# A nanobody against an archaeal PTS EIIA protein

The target was an archaeal protein containing a PTS EIIA type-2 domain. The binding site lay mainly on helices and mixed charged side chains with a small uncharged patch running into a loop.

Target sequence: MSNVGELRDRLARIRITLKISGERAESLLREILDAGRSVGLSPESRAEGFALTPSHEAAVIGLPHLRVARISDLLMIWVRAPYALDRERCRSIGLDADELYDMLSTAAERIAEILRRCSEKAEYLEVSLP

Starting nanobody: QVQLQESGGGLVQPGGSLRLSCAASGSAVSSYNMGWYRQPPGKQREWVATIFRSGRTNYADSVKGRFAISRDNAKNTVYLQMNDLKPEDTAVYYCNAFHGSYNSWGQGTQVTVSS

In silico complex, binder last:
């Protein structure tokens, strides 16, 4: 069983920023959604984009999730509320905190792989992962 | 380490059905989240379905309602039941096992949907 403090720190390191044309950025959003779904995360609308969460209930109680935001040519992915990862709160809705960490970190890795395929067409790509 | 071998691919007419199998060895499938991916001709590999260790399932929009992923722990095998097959389902289908940073892939099985 991993130290929750270490898992929180690792989630907080997740940050992906891509600057690429708006047409290419929009086509990438569908692949990002599928990357989330492949590991159990579902999209919920947010300003300038969406969140990838394990469930609506997890979002309501404030557990960490991936945020995906697009502002013009800039596409950003990061973990919102990484320090809200909590074993007891996860258990209260039938989740395992280690599994939530694995979902978020694996989704971020898969998203980074998708975005790296477009790096030759991008003005800028920065990737930080746990 | 888990080793994965897909089978059950073949040629099928549009509207037909096919069941893919992914036999695992070296470890129990119940220890992993198990997925199916596919690579259509000339396209990138795309996600199809996942069955999680909990038994929960997720599907890509293009296959939802037509495909069903399932797991038989006693046979150490994961299945993909594919119904109402369409030409765009033509692809090499790959089985995937993952848990944490661990990730393992099978070698693939060809599915061709054609008149």
């Amino acid at each position: 069983m991993s130290n929750v403090g270490e898992l929180r720190d690792r989630l907080a390191r997740i940050r992906i920023t891509l600057k690429i044309s708006g047409e290419r950025a929009e086509s990438l959003l569908r692949e990002i959604l599928d990357a989330g779904r492949s590991v159990g995360l579902s999209p919920e609308s947010r300003a300038e984009g969406f969140a990838l969460t394990p469930s609506h209930e997890a979002a309501v109680i404030g557990l960490p999730h991936l945020r995906v935001a697009r502002i013009s040519d800039l596409l950003m992915i990061w973990v919102r509320a990484p320090y809200a990862l909590d074993r007891e709160r996860c258990r209260s809705i039938g989740l395992d905190a280690d599994e939530l960490y694995d979902m978020l970190s694996t989704a971020a890795e898969r998203i980074a792989e998708i975005l790296r395929r477009c790096s030759e067409k991008a003005e800028y790509l920065e990737v930080s992962l746990p | 380490q888990v080793q994965l071998q897909e089978s059950g691919g073949g040629l099928v007419q549009p509207g037909g059905s096919l069941r893919l199998s992914c036999a695992a060895s070296g470890s129990a499938v119940s220890s992993y989240n198990m997925g199916w991916y596919r690579q259509p001709p000339g396209k990138q590999r795309e996600w199809v379905a996942t069955i999680f260790r909990s038994g929960r399932t997720n599907y890509a929009d293009s296959v939802k309602g037509r495909f069903a992923i399932s797991r038989d722990n006693a046979k150490n095998t994961v299945y993909l039941q594919m119904n109402d097959l369409k030409p765009e389902d033509t692809a090499v289908y790959y089985c995937n096992a993952f848990h944490g940073s661990y990730n393992s892939w099978g070698q693939g099985t060809q599915v061709t949907v054609s008149s």

Numbering is sequential along each chain, rather than following an antibody scheme. All structures and binding changes here were computed, not measured.

Initially, the binder's framework residue Trp47 lay against target Asp34, Arg37 and Ser38. Binder Tyr37 and Gln44 hydrogen-bonded to target Arg110 and Arg117, respectively, and binder Asp61 formed a salt bridge with target Arg37. The binder's CDR2 and CDR3 loops gathered around target Ser38, Val39 and Gly40.

## Trial 1: Ser31Leu/Ser54Asn

My guess from the prediction is that Ser31Leu/Ser54Asn strengthened binding. Neither position, in CDR1 and CDR2 respectively, touched the target consistently before or after, so contacts offered no explanation. Both edits entered the working design.

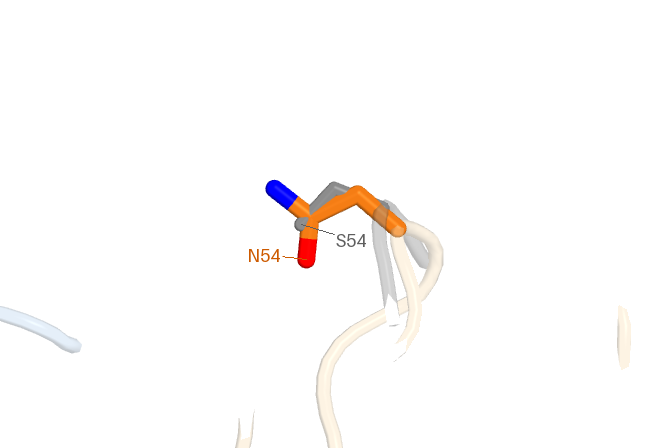
Ser54Asn, with the old side chain gray and the new one orange; target residues, blue in these close-ups, are too distant to appear. These views use one predicted model apiece and draw its polar contacts as dashes; a bond that most other predictions lack is treated as absent in the text.

## Trial 2: Thr50Asp/Phe98Pro

The model suggested that Thr50Asp/Phe98Pro left affinity far lower, and the pair was dropped. Thr50 in CDR2 had hydrogen-bonded to the target's Ser38 backbone, while Phe98 in CDR3 had rested on target Val39. The variant could not be placed reliably, and either edit might have been responsible.

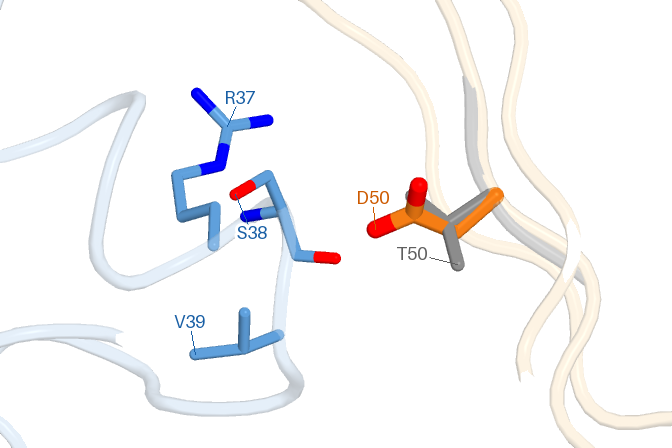
Thr50Asp, overlaid on the earlier pose, with target Arg37, Ser38 and Val39.

## Trial 3: Asn103Tyr

Asn103Tyr seemed unfavorable to predicted binding and was not kept. This CDR3 asparagine had grazed target Arg110, and tyrosine only grazed Arg110 and Thr106. The ring apparently added bulk without finding a snug fit.

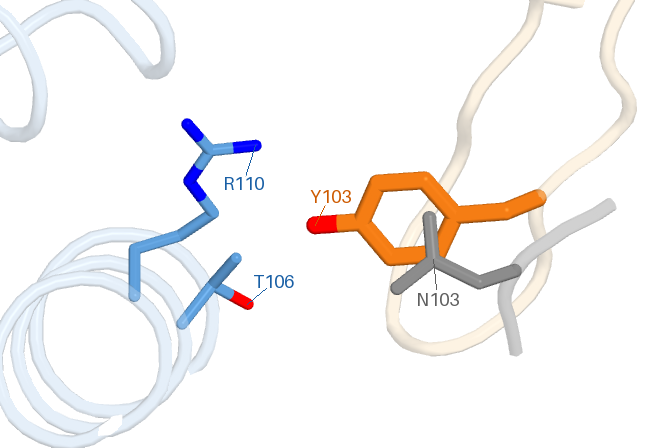
Asn103Tyr with target Thr106 and Arg110.

## Trial 4: His99Arg

The His99Arg variant was modelled as a stronger binder and became the working design. The CDR3 histidine had brushed target Asp102, whereas arginine made no lasting contact. Positive charge might suit this acidic neighborhood, but the contacts did not explain the gain.

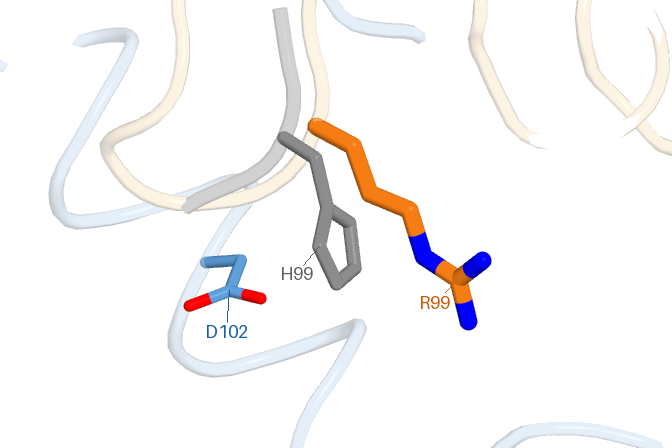
His99Arg with target Asp102.

## Trial 5: Phe98Leu

My reading of the prediction is that Phe98Leu weakened binding, so phenylalanine stayed. Its ring had packed against target Val39, while leucine merely skimmed Val39, Thr106 and Arg110. A smaller hydrophobic side chain probably filled the space less well.

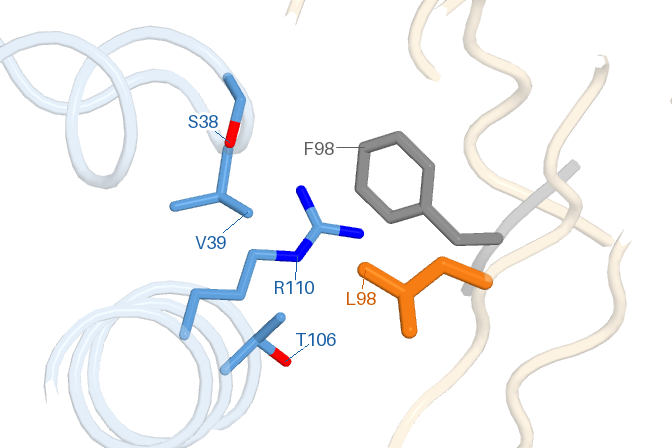
Phe98Leu with target Ser38, Val39, Thr106 and Arg110.

## Trial 6: Thr50Tyr

The model put affinity far lower with Thr50Tyr, which was discarded. No dependable pose emerged. Threonine's hydrogen bond to the target's Ser38 backbone implied a close approach, likely leaving little room for a ring.

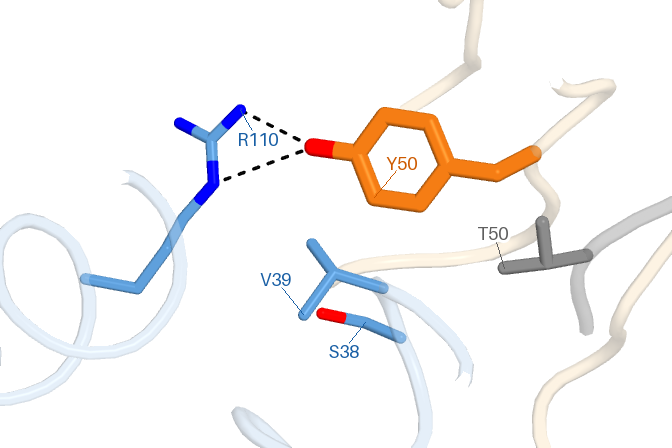
Thr50Tyr with target Ser38, Val39 and Arg110.

## Trial 7: Ala28Thr/Phe98Trp

Ala28Thr/Phe98Trp appeared highly unfavorable to computed binding and was dropped. Position 28 in CDR1 had no steady contact either way. Tryptophan retained packing on target Val39 and added Thr106, but binder Phe52 lost its packing on target Ser38. The larger ring may have disturbed its neighbor, although this pair could not isolate the cause.

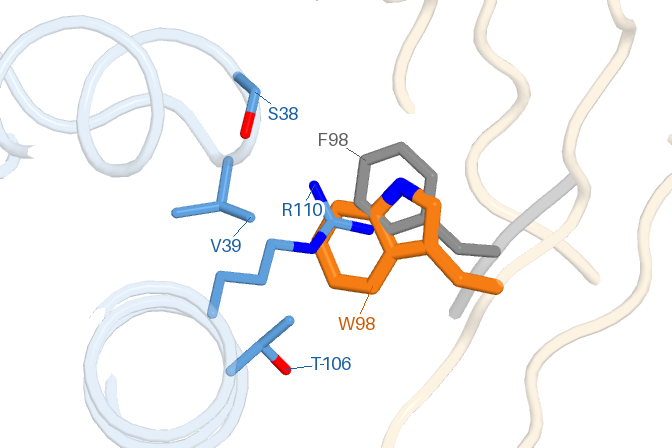
Phe98Trp with target Ser38, Val39, Thr106 and Arg110.

## Trial 8: Phe98Tyr

Modelled with the target, Phe98Tyr was a weaker binder and was not retained. Tyrosine still lay against target Val39 and also reached Thr106, so the contacts did not explain the decline. Its hydroxyl may have been costly to bury.

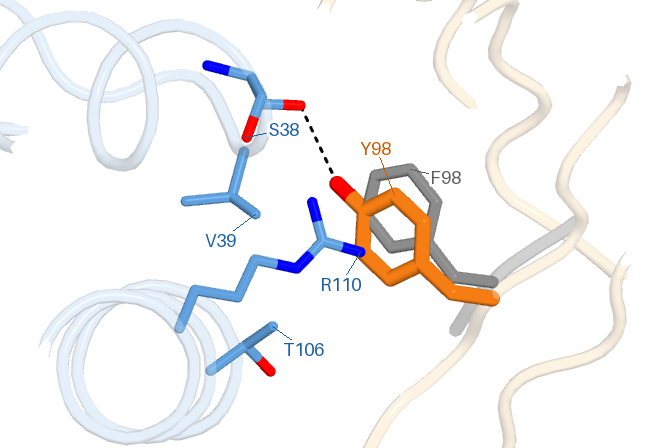
Phe98Tyr with target Ser38, Val39, Thr106 and Arg110.

## Trial 9: Arg53Lys/Phe98Arg

I would expect from the model that Arg53Lys/Phe98Arg greatly weakened binding. Arg53 in CDR2 had formed a salt bridge with target Glu99, and Phe98 had covered target Val39. The variant's placement was uncertain, perhaps because a charge now faced that valine. Neither edit was kept.

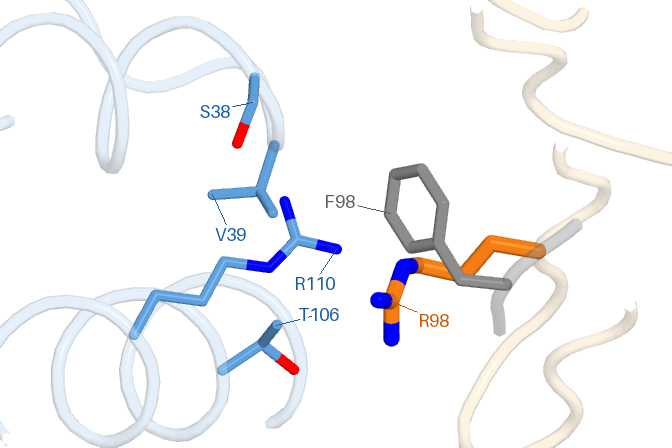
Phe98Arg with target Ser38, Val39, Thr106 and Arg110.

## Trial 10: Phe52Tyr/Gly100Phe

The model indicated much lower affinity for Phe52Tyr/Gly100Phe, and both edits were discarded. Phe52 in CDR2 had lain across target Ser38, Val39 and Gly40, while Gly100 in CDR3 had brushed target Asp102 and Thr106. Either enlargement could have caused crowding, but there was no trustworthy pose to examine.

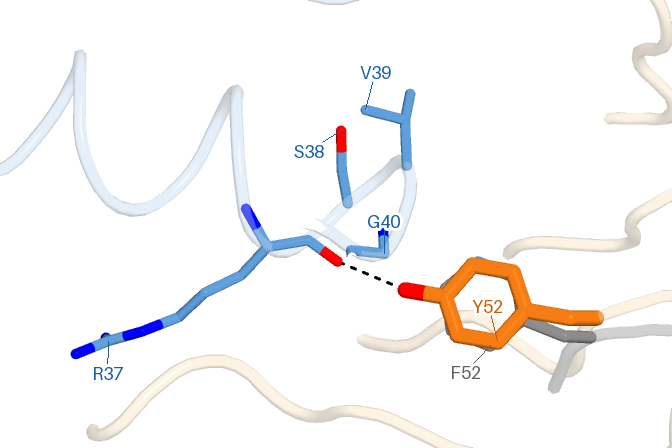
Phe52Tyr with target Arg37, Ser38, Val39 and Gly40.

## Trial 11: Gly100Ala

Gly100Ala seemed to work against predicted binding, so glycine stayed. Light contact with target Asp102 and Thr106 gave way to a hydrogen bond from the alanine backbone to Thr106. That bond could not explain a loss; the loop may have benefited from backbone angles that glycine adopts more easily.

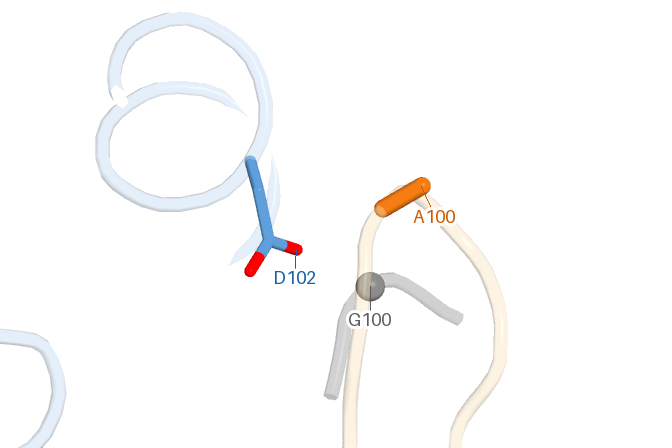
Gly100Ala with target Asp102.

## Trial 12: Arg56His/Asn58Glu

The Arg56His/Asn58Glu variant was modelled as a far weaker binder and set aside. In CDR2, histidine lost arginine's slight contact with target Gly40, and glutamate lost asparagine's hydrogen bond to the target's Arg37 backbone. Glutamate normally cannot donate a hydrogen bond, and despite its charge it only grazed Arg37. Either change could have mattered.

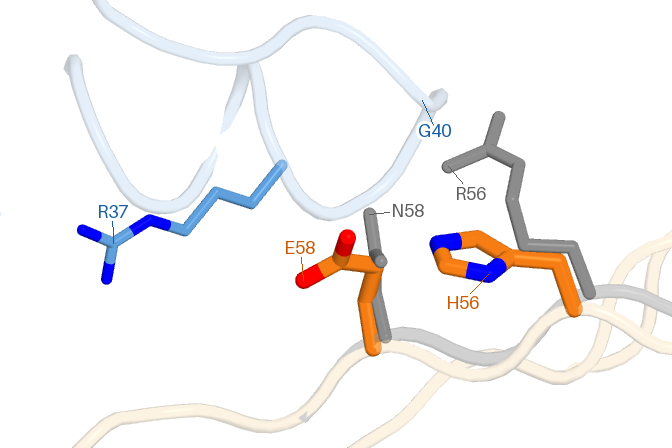
Arg56His/Asn58Glu with target Arg37 and Gly40.

## Trial 13: Phe52Glu/Gly100Tyr

My guess, following the model, is that Phe52Glu/Gly100Tyr weakened binding; it was not kept. Glutamate gave up the packing on target Ser38 and Val39 and scarcely reached Gly40. Tyrosine packed against target Met1, Asp98 and Asp102, its backbone bonding to Asp102, while binder Arg56 gained a hydrogen bond to the target's Pro54 backbone. These additions apparently did not repay the losses.

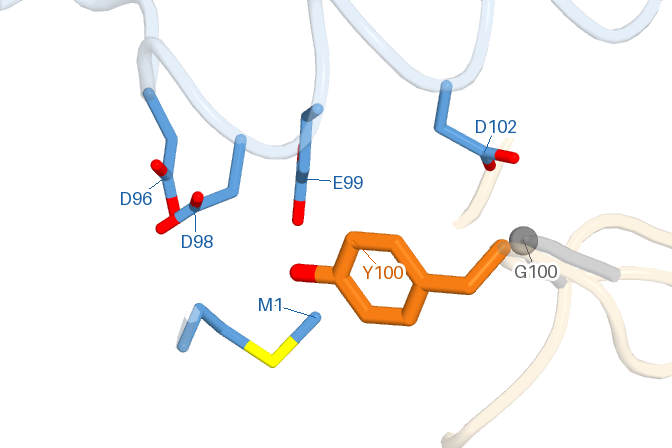
Gly100Tyr with target Met1, Asp96, Asp98, Glu99 and Asp102.

## Trial 14: Arg53Lys/Asn58Gln

The model suggested lower affinity with Arg53Lys/Asn58Gln, and the working design stood. Lysine preserved the salt bridge to target Glu99, and binder Gly100 gained a backbone hydrogen bond to target Thr106. Glutamine, however, lost the bond to the target's Arg37 backbone and only brushed Arg37 and Ser42. Its extra length was a plausible, unisolated cause.

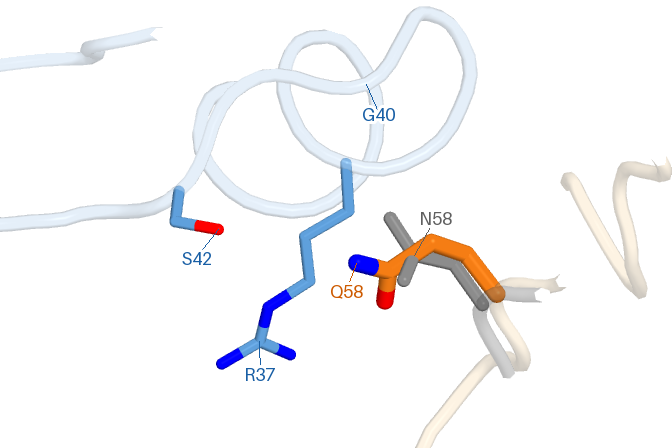
Asn58Gln with target Arg37, Gly40 and Ser42.

## Trial 15: Phe52Gln/Arg53Phe

Phe52Gln/Arg53Phe appeared highly favorable to predicted binding and joined the working design. Glutamine kept packing on target Val39 and hydrogen-bonded to its backbone. Phenylalanine traded the salt bridge with target Glu99 for packing against Glu99 and Asp102.

Elsewhere, binder Thr50 settled against target Ser38, and binder Asn54 and Asn96 gained hydrogen bonds to target Glu99 and Arg110, respectively. The interface seemingly seated better as a whole, though neither edit could be credited alone.

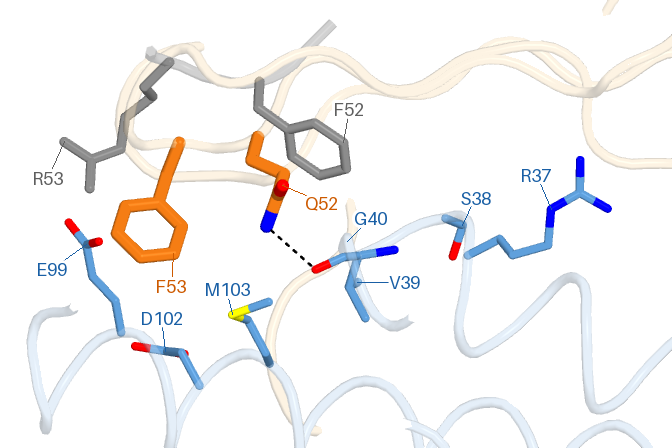
Phe52Gln/Arg53Phe with target Arg37 through Gly40, Glu99, Asp102 and Met103.

## Trial 16: Asn103Glu

In the modelled complex, Asn103Glu was a much weaker binder and was dropped. Asparagine by now hydrogen-bonded to target Arg110 and Glu113. Glutamate formed a salt bridge with Arg110 but lost Glu113, which may have repelled it. Binder Arg99 gained a salt bridge to target Glu99, yet binder Gln52 lost its hold on target Val39, and binder Phe53 left target Asp102.

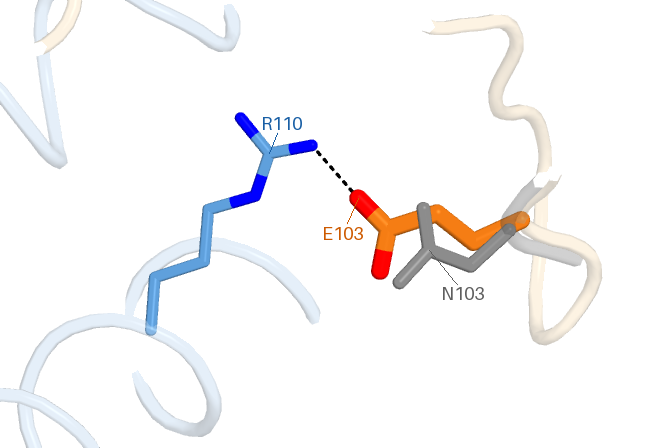
Asn103Glu with target Arg110, the old binder overlaid on the new pose.

## Trial 17: Asn96Tyr/Gly100Arg

I take the prediction to mean that Asn96Tyr/Gly100Arg sharply weakened binding, and neither CDR3 edit was kept. Tyrosine lost asparagine's hydrogen bond to target Arg110. The backbone bond at position 100 moved from target Thr106 to Asp102, and binder Arg99 and Arg100 both formed salt bridges with target Glu99. Meanwhile, binder Thr50, Gln52 and Phe53 lost packing on target Ser38, Val39 and Asp102, respectively, suggesting a poorer overall fit.

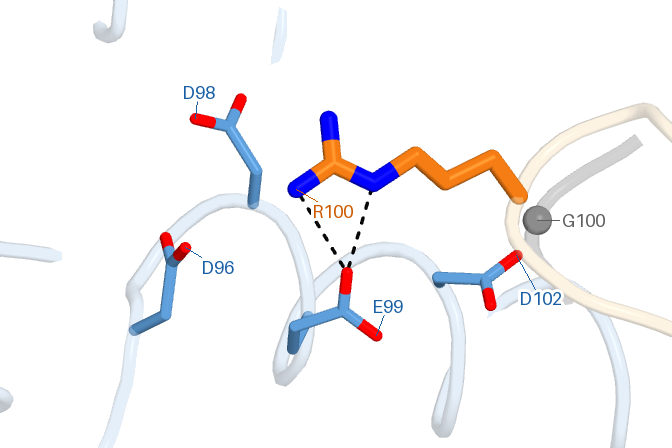
Gly100Arg with target Asp96, Asp98, Glu99 and Asp102, the old binder overlaid on the new pose.

## What this target wants from a binder

The best design carried Ser31Leu/Phe52Gln/Arg53Phe/Ser54Asn/His99Arg. It was predicted to bind far better than the start, with a confidently modelled interface.

Final nanobody: QVQLQESGGGLVQPGGSLRLSCAASGSAVSLYNMGWYRQPPGKQREWVATIQFNGRTNYADSVKGRFAISRDNAKNTVYLQMNDLKPEDTAVYYCNAFRGSYNSWGQGTQVTVSS

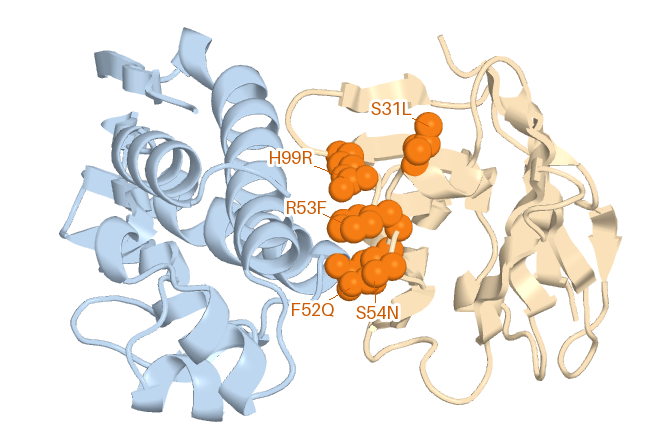
The final complex, with the target pale blue, the binder pale orange and the changed side chains as orange spheres.

Around target Ser38 and Val39, the predictions favored a close fit: compact, polar Thr50, hydrogen-bonding Gln52 and aromatic Phe98, which outperformed both leucine and tyrosine. The unedited framework supported these through Trp47 packing, the Asp61 salt bridge and the Tyr37 hydrogen bond.

Facing target Glu99 and Asp102, the favored binder combined a ring at Phe53, introduced together with Gln52, with polar Asn54 and positive Arg99, which ultimately paired with Asp102. It kept flexible Gly100 against target Thr106, small Ser101 against target Glu109, neutral Asn96 against target Arg110, and Asn103 between target Arg110 and Glu113.

The predictions argued against a ring at binder position 50, a ring or negative charge at 103, and replacing Phe98 or Gly100. Paired edits also cautioned against lengthening Asn58 or Asn96. New salt bridges were not favored when they came at the cost of packing around target Val39 and Asp102.